The target is Blc, a bacterial outer membrane lipoprotein. The site considered here combines a patch of β-strand surface with neighbouring loops rich in aromatic and other nonpolar side chains.

Target sequence: MSSNHLVTRTVLYLLLLAGLAACRHPQPESVPLVTVSSVELERYTGRWYEIAKIPNTFQRQCVSDTTANYSRVADGTITVVNRCRLRDGQFDEARAVARVTDPRSNAKLEVSFFSLLGWRPVWGDYWILALGSDYEYAVVGEPGRRYGWILARTPALPAATRDTINQRLHDLGYRPESFEDSLHSAGR

Starting minibinder, 64 residues: MSEEEKKKLAKEMAKRMIEHGLNTEEDIKEFKKAFEKAARWSFFDMELLEFALEAYEEVKKNYL

Predicted starting complex, target first:
């Protein structure tokens, strides 16, 4: 109950800051966001550590050890299980459903976290923008460039890999400096 | 999500509350708990819930 009140206030502050940044360096809508050309979904499944993200309001409760786990379901959808450590040290977990919206590449998906009374009213874009040749890292975003994640199979990435990812983010019209590193106890 | 989008979703949610037979104060109490759990890791917040409860009362009044 009290956490919802805090979430509402923080959302307002974050939207104001993001709006100011966008006004100074507006995201060019004339430059479409490009994904990787192809993704093998079976290789994309399993656990991903969150290495960095653009701060967002729906993860404010998370202080460290954020992971996502993806698994395919027989109906062709993907089960998403997100976990993170809370301020009190306990883990929080959420389940979502993802689906491919571009079957030629498998690089554009939608994810739905909210389900109540048999209803999933909103699906968020999940676009795979970069992918290591061994699926050791992934860069995820959406066409508005308001959200972004760097994911890896390990809790940390080498500095050279981070430099490569930052250059790709820049080339894609993202601001690499807007990504904040995520903390992992295992990757210390 | 804009306030207008929240109000539109709230009206849809209110109709589903009616369709699922929510009637009593206990039903609404349990719905609030379920909403709070379902809204974790999403951009849905307590403002959307407030709009849904308001819409529910309006729909209920007009259909009863």
């Amino acid at each position: 109950m009290s956490s919802n009140h805090l979430v509402t206030r923080t959302v307002l502050y974050l939207l104001l800051l993001a709006g100011l940044a966008a006004c100074r360096h507006p995201q060019p809508e004339s430059v479409p966001l490009v994904t990787v050309s192809s993704v093998e979904l079976e290789r994309y499944t399993g656990r991903w550590y969150e290495i960095a993200k653009i701060p967002n309001t729906f993860q404010r409760q998370c202080v460290s050890d954020t992971t996502a786990n993806y698994s395919r379901v027989a109906d062709g959808t993907i089960t998403v299980v997100n976990r993170c450590r809370l301020r009190d040290g306990q883990f929080d977990e959420a389940r979502a459903v993802a689906r491919v919206t571009d079957p030629r590449s498998n690089a554009k998906l939608e994810v739905s976290f909210f389900s109540l009374l048999g209803w999933r009213p909103v699906w968020g874009d999940y676009w795979i923008l970069a992918l290591g040749s061994d699926y050791e890292y992934a860069v995820v975003g959406e066409p508005g460039r308001r959200y972004g994640w760097i994911l890896a199979r390990t809790p940390a990435l080498p500095a050279a890999t981070r430099d490569t990812i930052n250059q790709r983010l820049h080339d894609l019209g993202y601001r690499p400096e807007s990504f904040e590193d995520s903390l992992h106890s295992a990757g210390r | 999500m804009s306030e207008e989008e929240k109000k539109k979703l709230a009206k849809e949610m209110a109709k589903r509350m009616i369709e699922h037979g929510l009637n009593t104060e206990e039903d609404i109490k349990e719905f609030k708990k379920a909403f709070e759990k379902a809204a974790r890791w999403s951009f849905f917040d307590m403002e959307l819930l407030e709009f849904a409860l308001e819409a529910y009362e309006e729909v209920k009044k007009n259909y009863l």

The target's strands supply N82 to C84 and D92 to A94, while its loops supply F58, Q61, C62, Y147 and much of the stretch from F113 to V122. The binder faces them with its first two helices and the loop after helix 2. All structures here are generated by a model, and the effects on binding are predicted from them rather than measured.

## W to F at position 41

The binder's W41, in helix 2, touches target Q59, C62, N82, R83, C84, A94 and F113, and hydrogen-bonds to D92. What does W to F at position 41 do?

The design is far less likely to bind, by the model, and the start remains the current lead. No reliable placement emerges, but the smaller ring probably cannot cover the same surface.

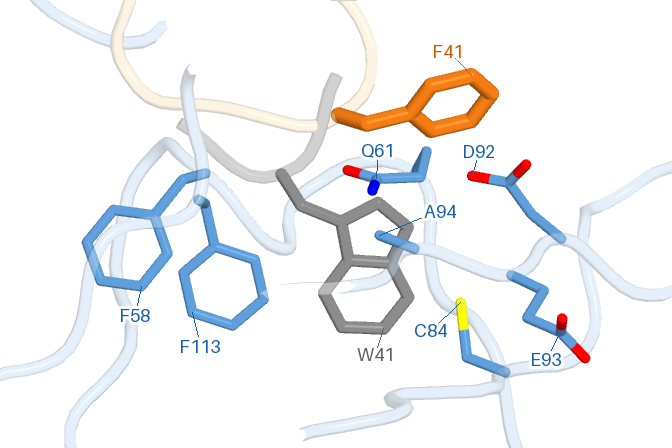
W to F at position 41, overlaid on the earlier pose, with the old side chain gray, the new one orange and target residues, including C84, D92 and F113, blue. Only one of the repeated predictions is pictured each time, with dashes for its possible hydrogen bonds; the description keeps to bonds found in a majority of the models.

## W to V at position 41

How does W to V at position 41 fare, putting a short, branched side chain where the indole meets the target's strands and F113?

It underperforms the current lead in silico by a wide margin. Its bound arrangement is uncertain; valine is presumably too short to span the patch.

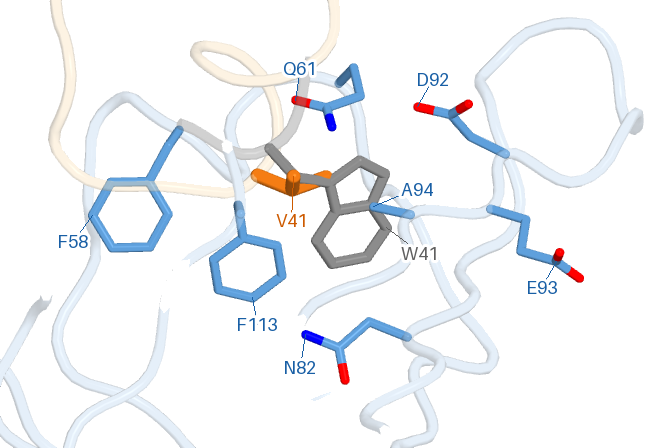
W to V at position 41, with target N82, D92, A94 and F113.

## E to V at position 12

In helix 1, the binder's E12 lies against target W119. What follows from E to V at position 12?

By the model, binding becomes less likely. With no dependable structure, the cause is open: the acidic group may be missed, or valine may suit the helix poorly.

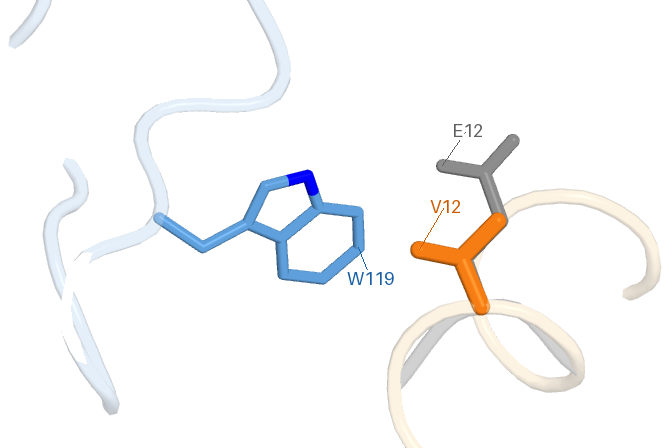
E to V at position 12, overlaid on the earlier pose beside target W119.

## W to P at position 41

The binder's W41 reaches from target C62 across the strands to F113. What happens with W to P at position 41?

This design falls far behind in silico, and the model cannot settle where it sits. Proline may strain the helix, but loss of the large indole is the explanation that also fits phenylalanine and valine.

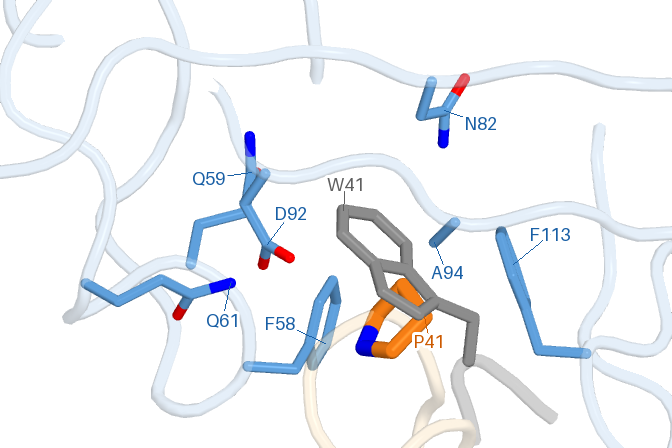
W to P at position 41, with target Q59, N82, D92 and F113.

## F to P at position 43

In the loop after helix 2, the binder's F43 rests on target V122. What does F to P at position 43 bring?

The design greatly outperforms the start in silico and becomes the current lead. P43 meets target F58 and Y147. Binder L9 gains target P121, and binder M13 and M17 gain L116, while helix 2 gives up some loop contacts. Proline restricts the backbone and may favor a turn that seats the whole binder better.

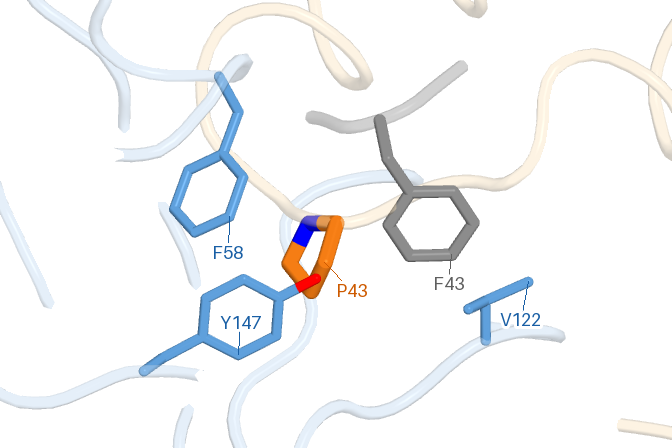
F to P at position 43, with target F58, V122 and Y147.

## L to A at position 9

The binder's L9, in helix 1, now contacts target W119 and P121. How does the model respond to L to A at position 9?

It rates the design much less likely to bind and offers no trustworthy pose. Alanine suits helices, so the likelier cost is lost nonpolar contact with those two rings.

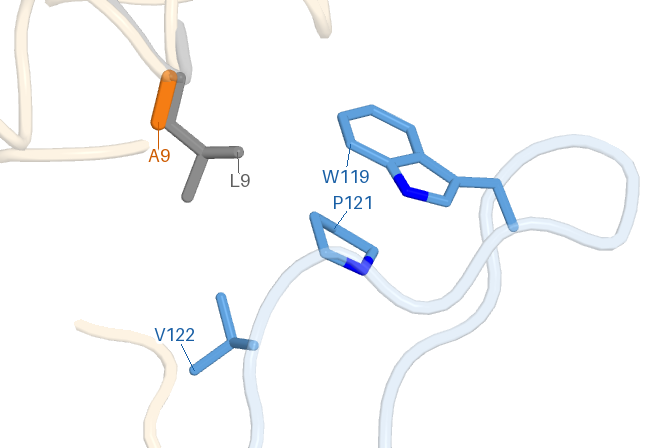
L to A at position 9, overlaid on the earlier pose near target W119, P121 and V122.

## F to V at position 31

From helix 2, the binder's F31 leans on target F114 and L116. What comes of F to V at position 31?

The design performs about the same in silico, and the substitution is not kept. V31 only grazes those residues, suggesting that the full aromatic contact is dispensable.

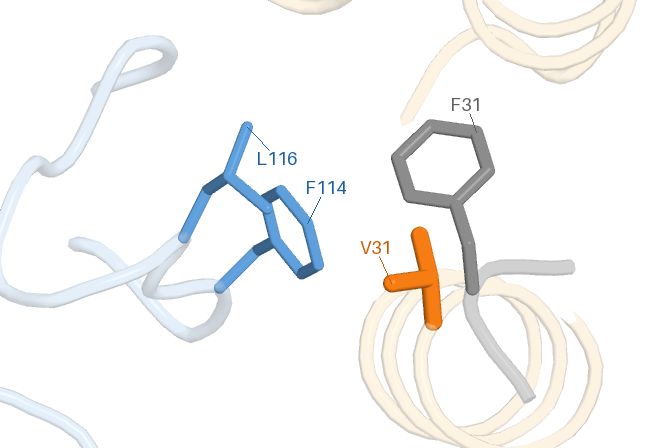
F to V at position 31, with target F114 and L116.

## A to K at position 34

A turn along the helix, the binder's A34 touches target F114. What is the effect of A to K at position 34?

This design is more likely to bind, by the model, and takes over as the current lead. K34 keeps the contact and hydrogen-bonds to both the backbone and side chain of target S115. Lysine probably fits because its hydrocarbon stem can lie along a ring while its amine reaches polar atoms.

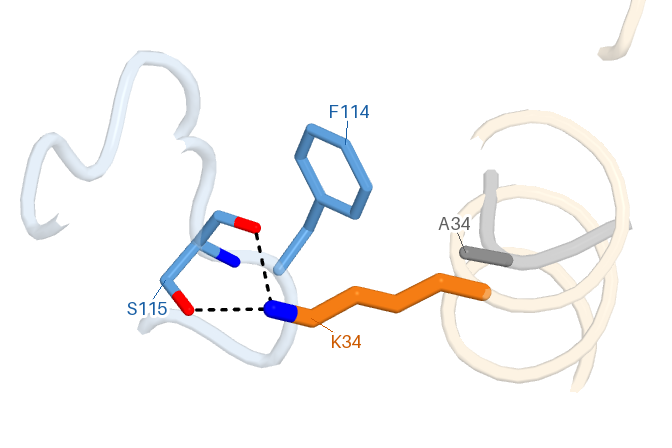
A to K at position 34, with target F114 and S115.

## F to I at position 31

The binder's F31 still meets target F114 and L116. Where does F to I at position 31 leave the design?

It underperforms the current lead in silico. I31 retains only target L116, binder M13 and M17 lose that residue, and binder K34 loses its bond to the target's S115 side chain. Size alone cannot explain this, since valine is tolerated in the design without K34; the disturbed neighbours may matter more.

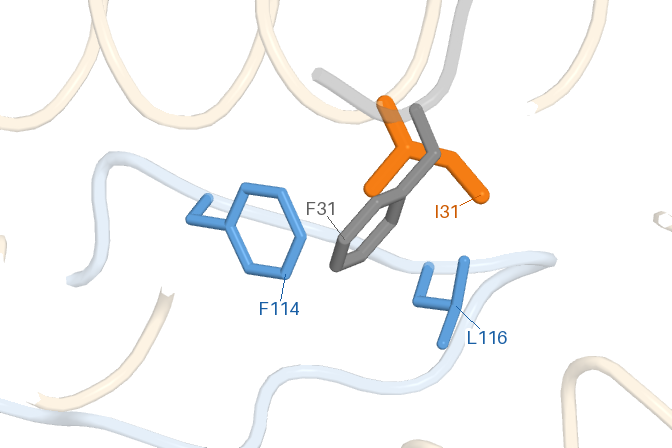
F to I at position 31, with target F114 and L116.

## F to I at position 44

The binder's loop residue F44 sits against target V122. What about F to I at position 44?

The design outperforms the current lead in silico and replaces it. I44 still touches target V122. Binder W41 gains target E93, while its hydrogen bond to target D92 disappears, as does the salt bridge from binder R40 to D92. The more compact side chain may let the loop settle better, though the contacts do not clearly explain the gain.

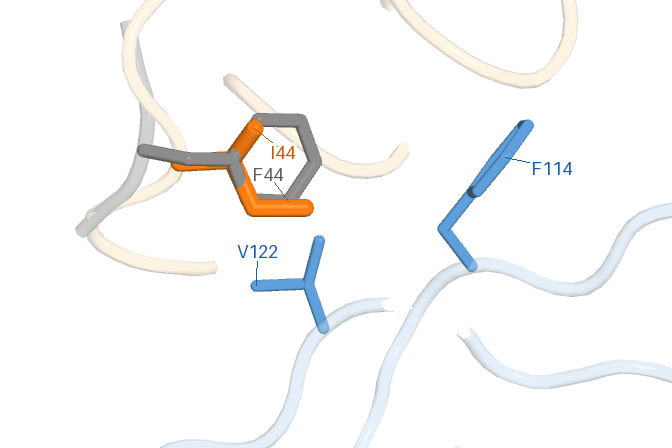
F to I at position 44, with target F114 and V122.

## R to W at position 16

In helix 1, the binder's R16 lies along target W119. How does R to W at position 16 compare?

By the model, binding is about as likely as before, so arginine stays. W16 touches target L116, L117 and W119 and hydrogen-bonds to the backbone of both leucines. However, binder E12 loses target W119 and binder M13 loses target F114, which may cancel the gains.

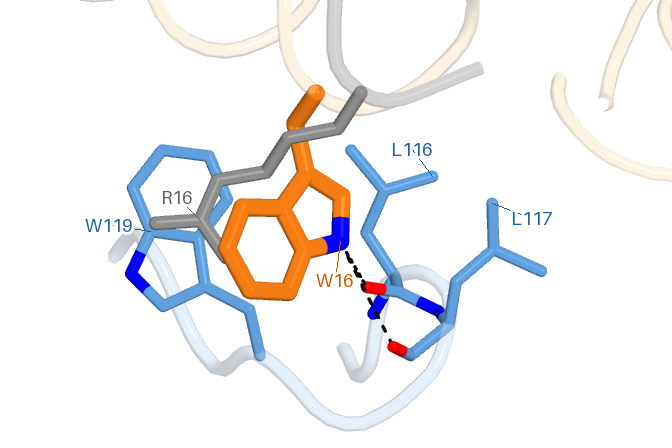
R to W at position 16, with target L116, L117 and W119.

## F to R at position 35

The binder's F35, in helix 2, contacts the ring of target F114. What results from F to R at position 35?

The design underperforms heavily in silico. R35 hardly reaches target F114, and binder F31 loses target L116, although the bonds from binder R40 and W41 to target D92 return. A charge is probably costly within this nonpolar cluster.

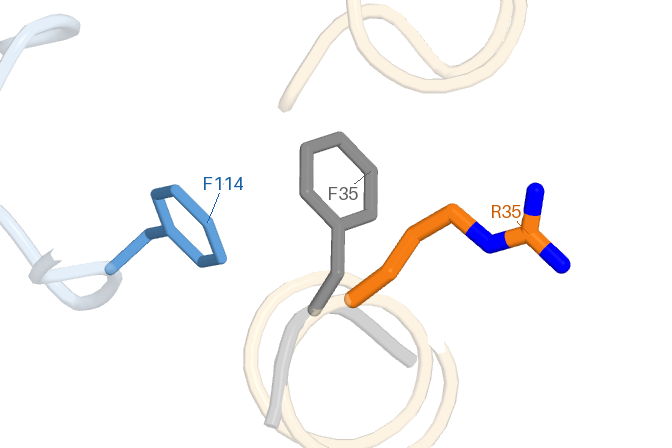
F to R at position 35, with target F114.

## R to I at position 16

Binder R16 has target W119 as its partner. What changes with R to I at position 16?

In silico the two designs are roughly level, and the current lead stands. I16 contacts target L116 and W119, while binder M13 loses target F114. The position seems tolerant, perhaps because arginine, tryptophan and isoleucine can all lie against W119.

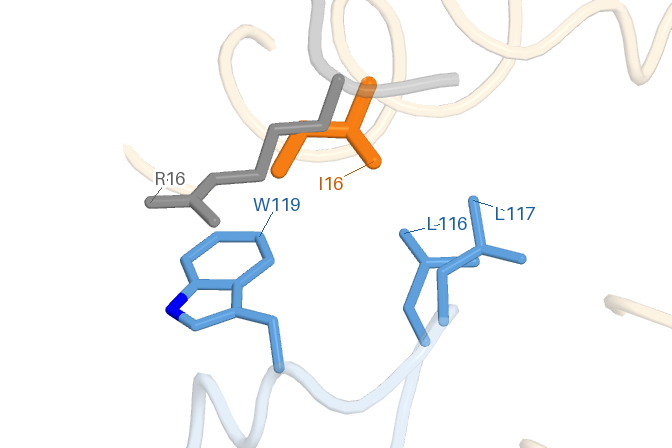
R to I at position 16, with target L116, L117 and W119.

## E to D at position 12

What does E to D at position 12 do, shortening the binder acid that touches target W119?

The predicted likelihood of binding is essentially unchanged, and glutamate is retained. D12 only brushes target W119, while binder R16 gains contact with target L117 and hydrogen bonds to the backbone of L116 and L117. Given valine's result, acidic or polar character may matter more here than close contact.

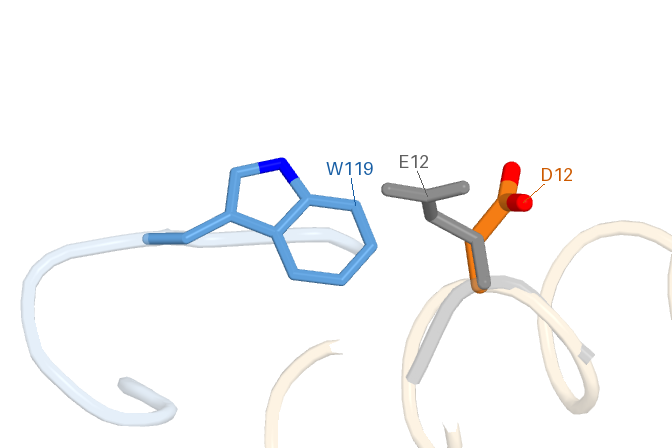
E to D at position 12, with target W119.

## S to K at position 42

The binder's S42, just past helix 2, adjoins target F113. How does S to K at position 42 turn out?

Binding is far less likely, by the model. K42 keeps target F113 and reaches G124, while binder M13 trades target F114 for P121. These contacts give no clear cause, though a long, charged side chain may be hard to accommodate here.

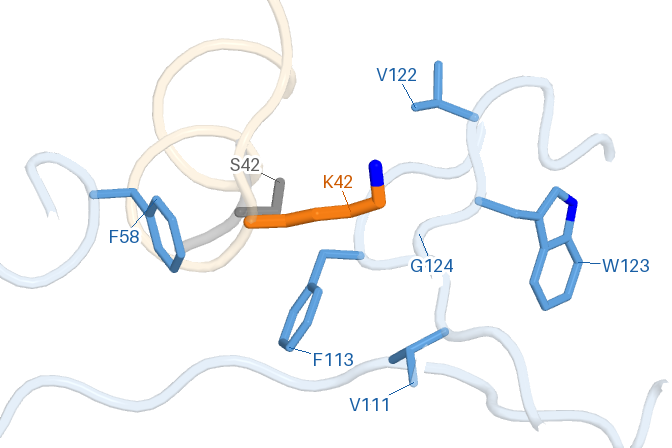
S to K at position 42, with target F113, V122, W123 and G124.

## A to N at position 38

In helix 2, the binder's A38 nestles against target F113 and F114. What happens with A to N at position 38?

The design greatly underperforms the current lead in silico. N38 touches both rings, but binder M13 loses target F114, and binder K37 loses its salt bridge to target D92 and its hydrogen bond to the E93 backbone. Binder R40 and W41 regain their bonds to D92. A larger, polar side chain probably fits poorly against the rings and shifts the helix.

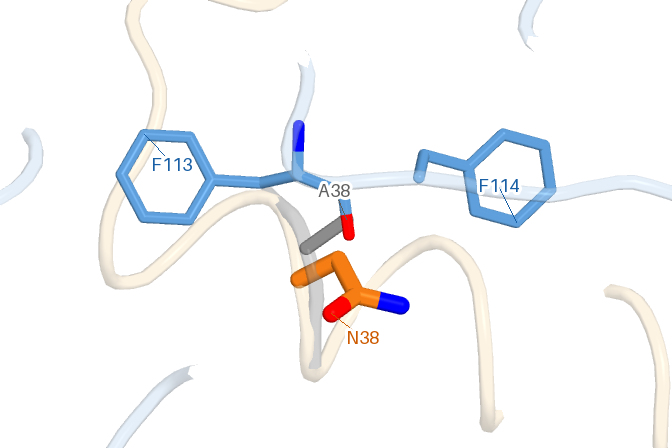
A to N at position 38, with target F113 and F114.

## What the predictions favor

The best design carries F to P at position 43, A to K at position 34 and F to I at position 44. By the model, it is far more likely to bind than the start, and its interface is predicted with confidence.

Final sequence: MSEEEKKKLAKEMAKRMIEHGLNTEEDIKEFKKKFEKAARWSPIDMELLEFALEAYEEVKKNYL

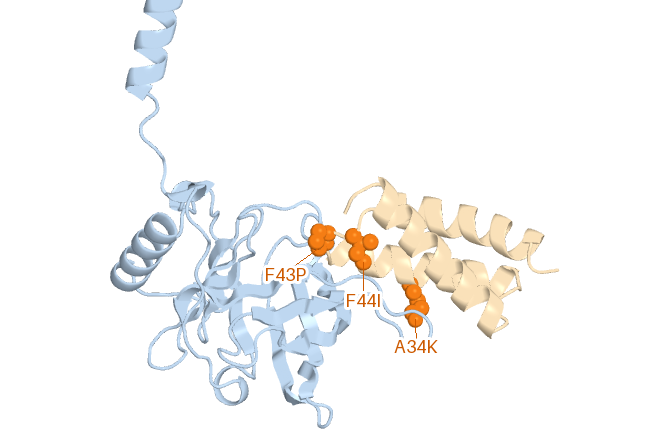
The whole final complex, with the target pale blue, the binder pale orange and the side chains that differ from the start as orange spheres.

The predictions favor a binder with tryptophan at 41 across the target's strands, and with nonpolar side chains along the target's loop: leucine at 9 against W119 and P121, phenylalanine at 35 against F114, and a small alanine at 38 against F113 and F114. Lysine at 34 adds a hydrogen bond to the backbone of target S115. In the binder's loop, they favor serine at 42, proline at 43 facing target F58 and Y147, and isoleucine at 44 on target V122.

Binder position 16 accepts varied side chains, 12 accepts either acid, and 31 is safest left as phenylalanine. The predictions argue against shrinking 9 or 41, placing valine at 12, introducing long, positively charged side chains at 35 or 42, and adding polar bulk at 38.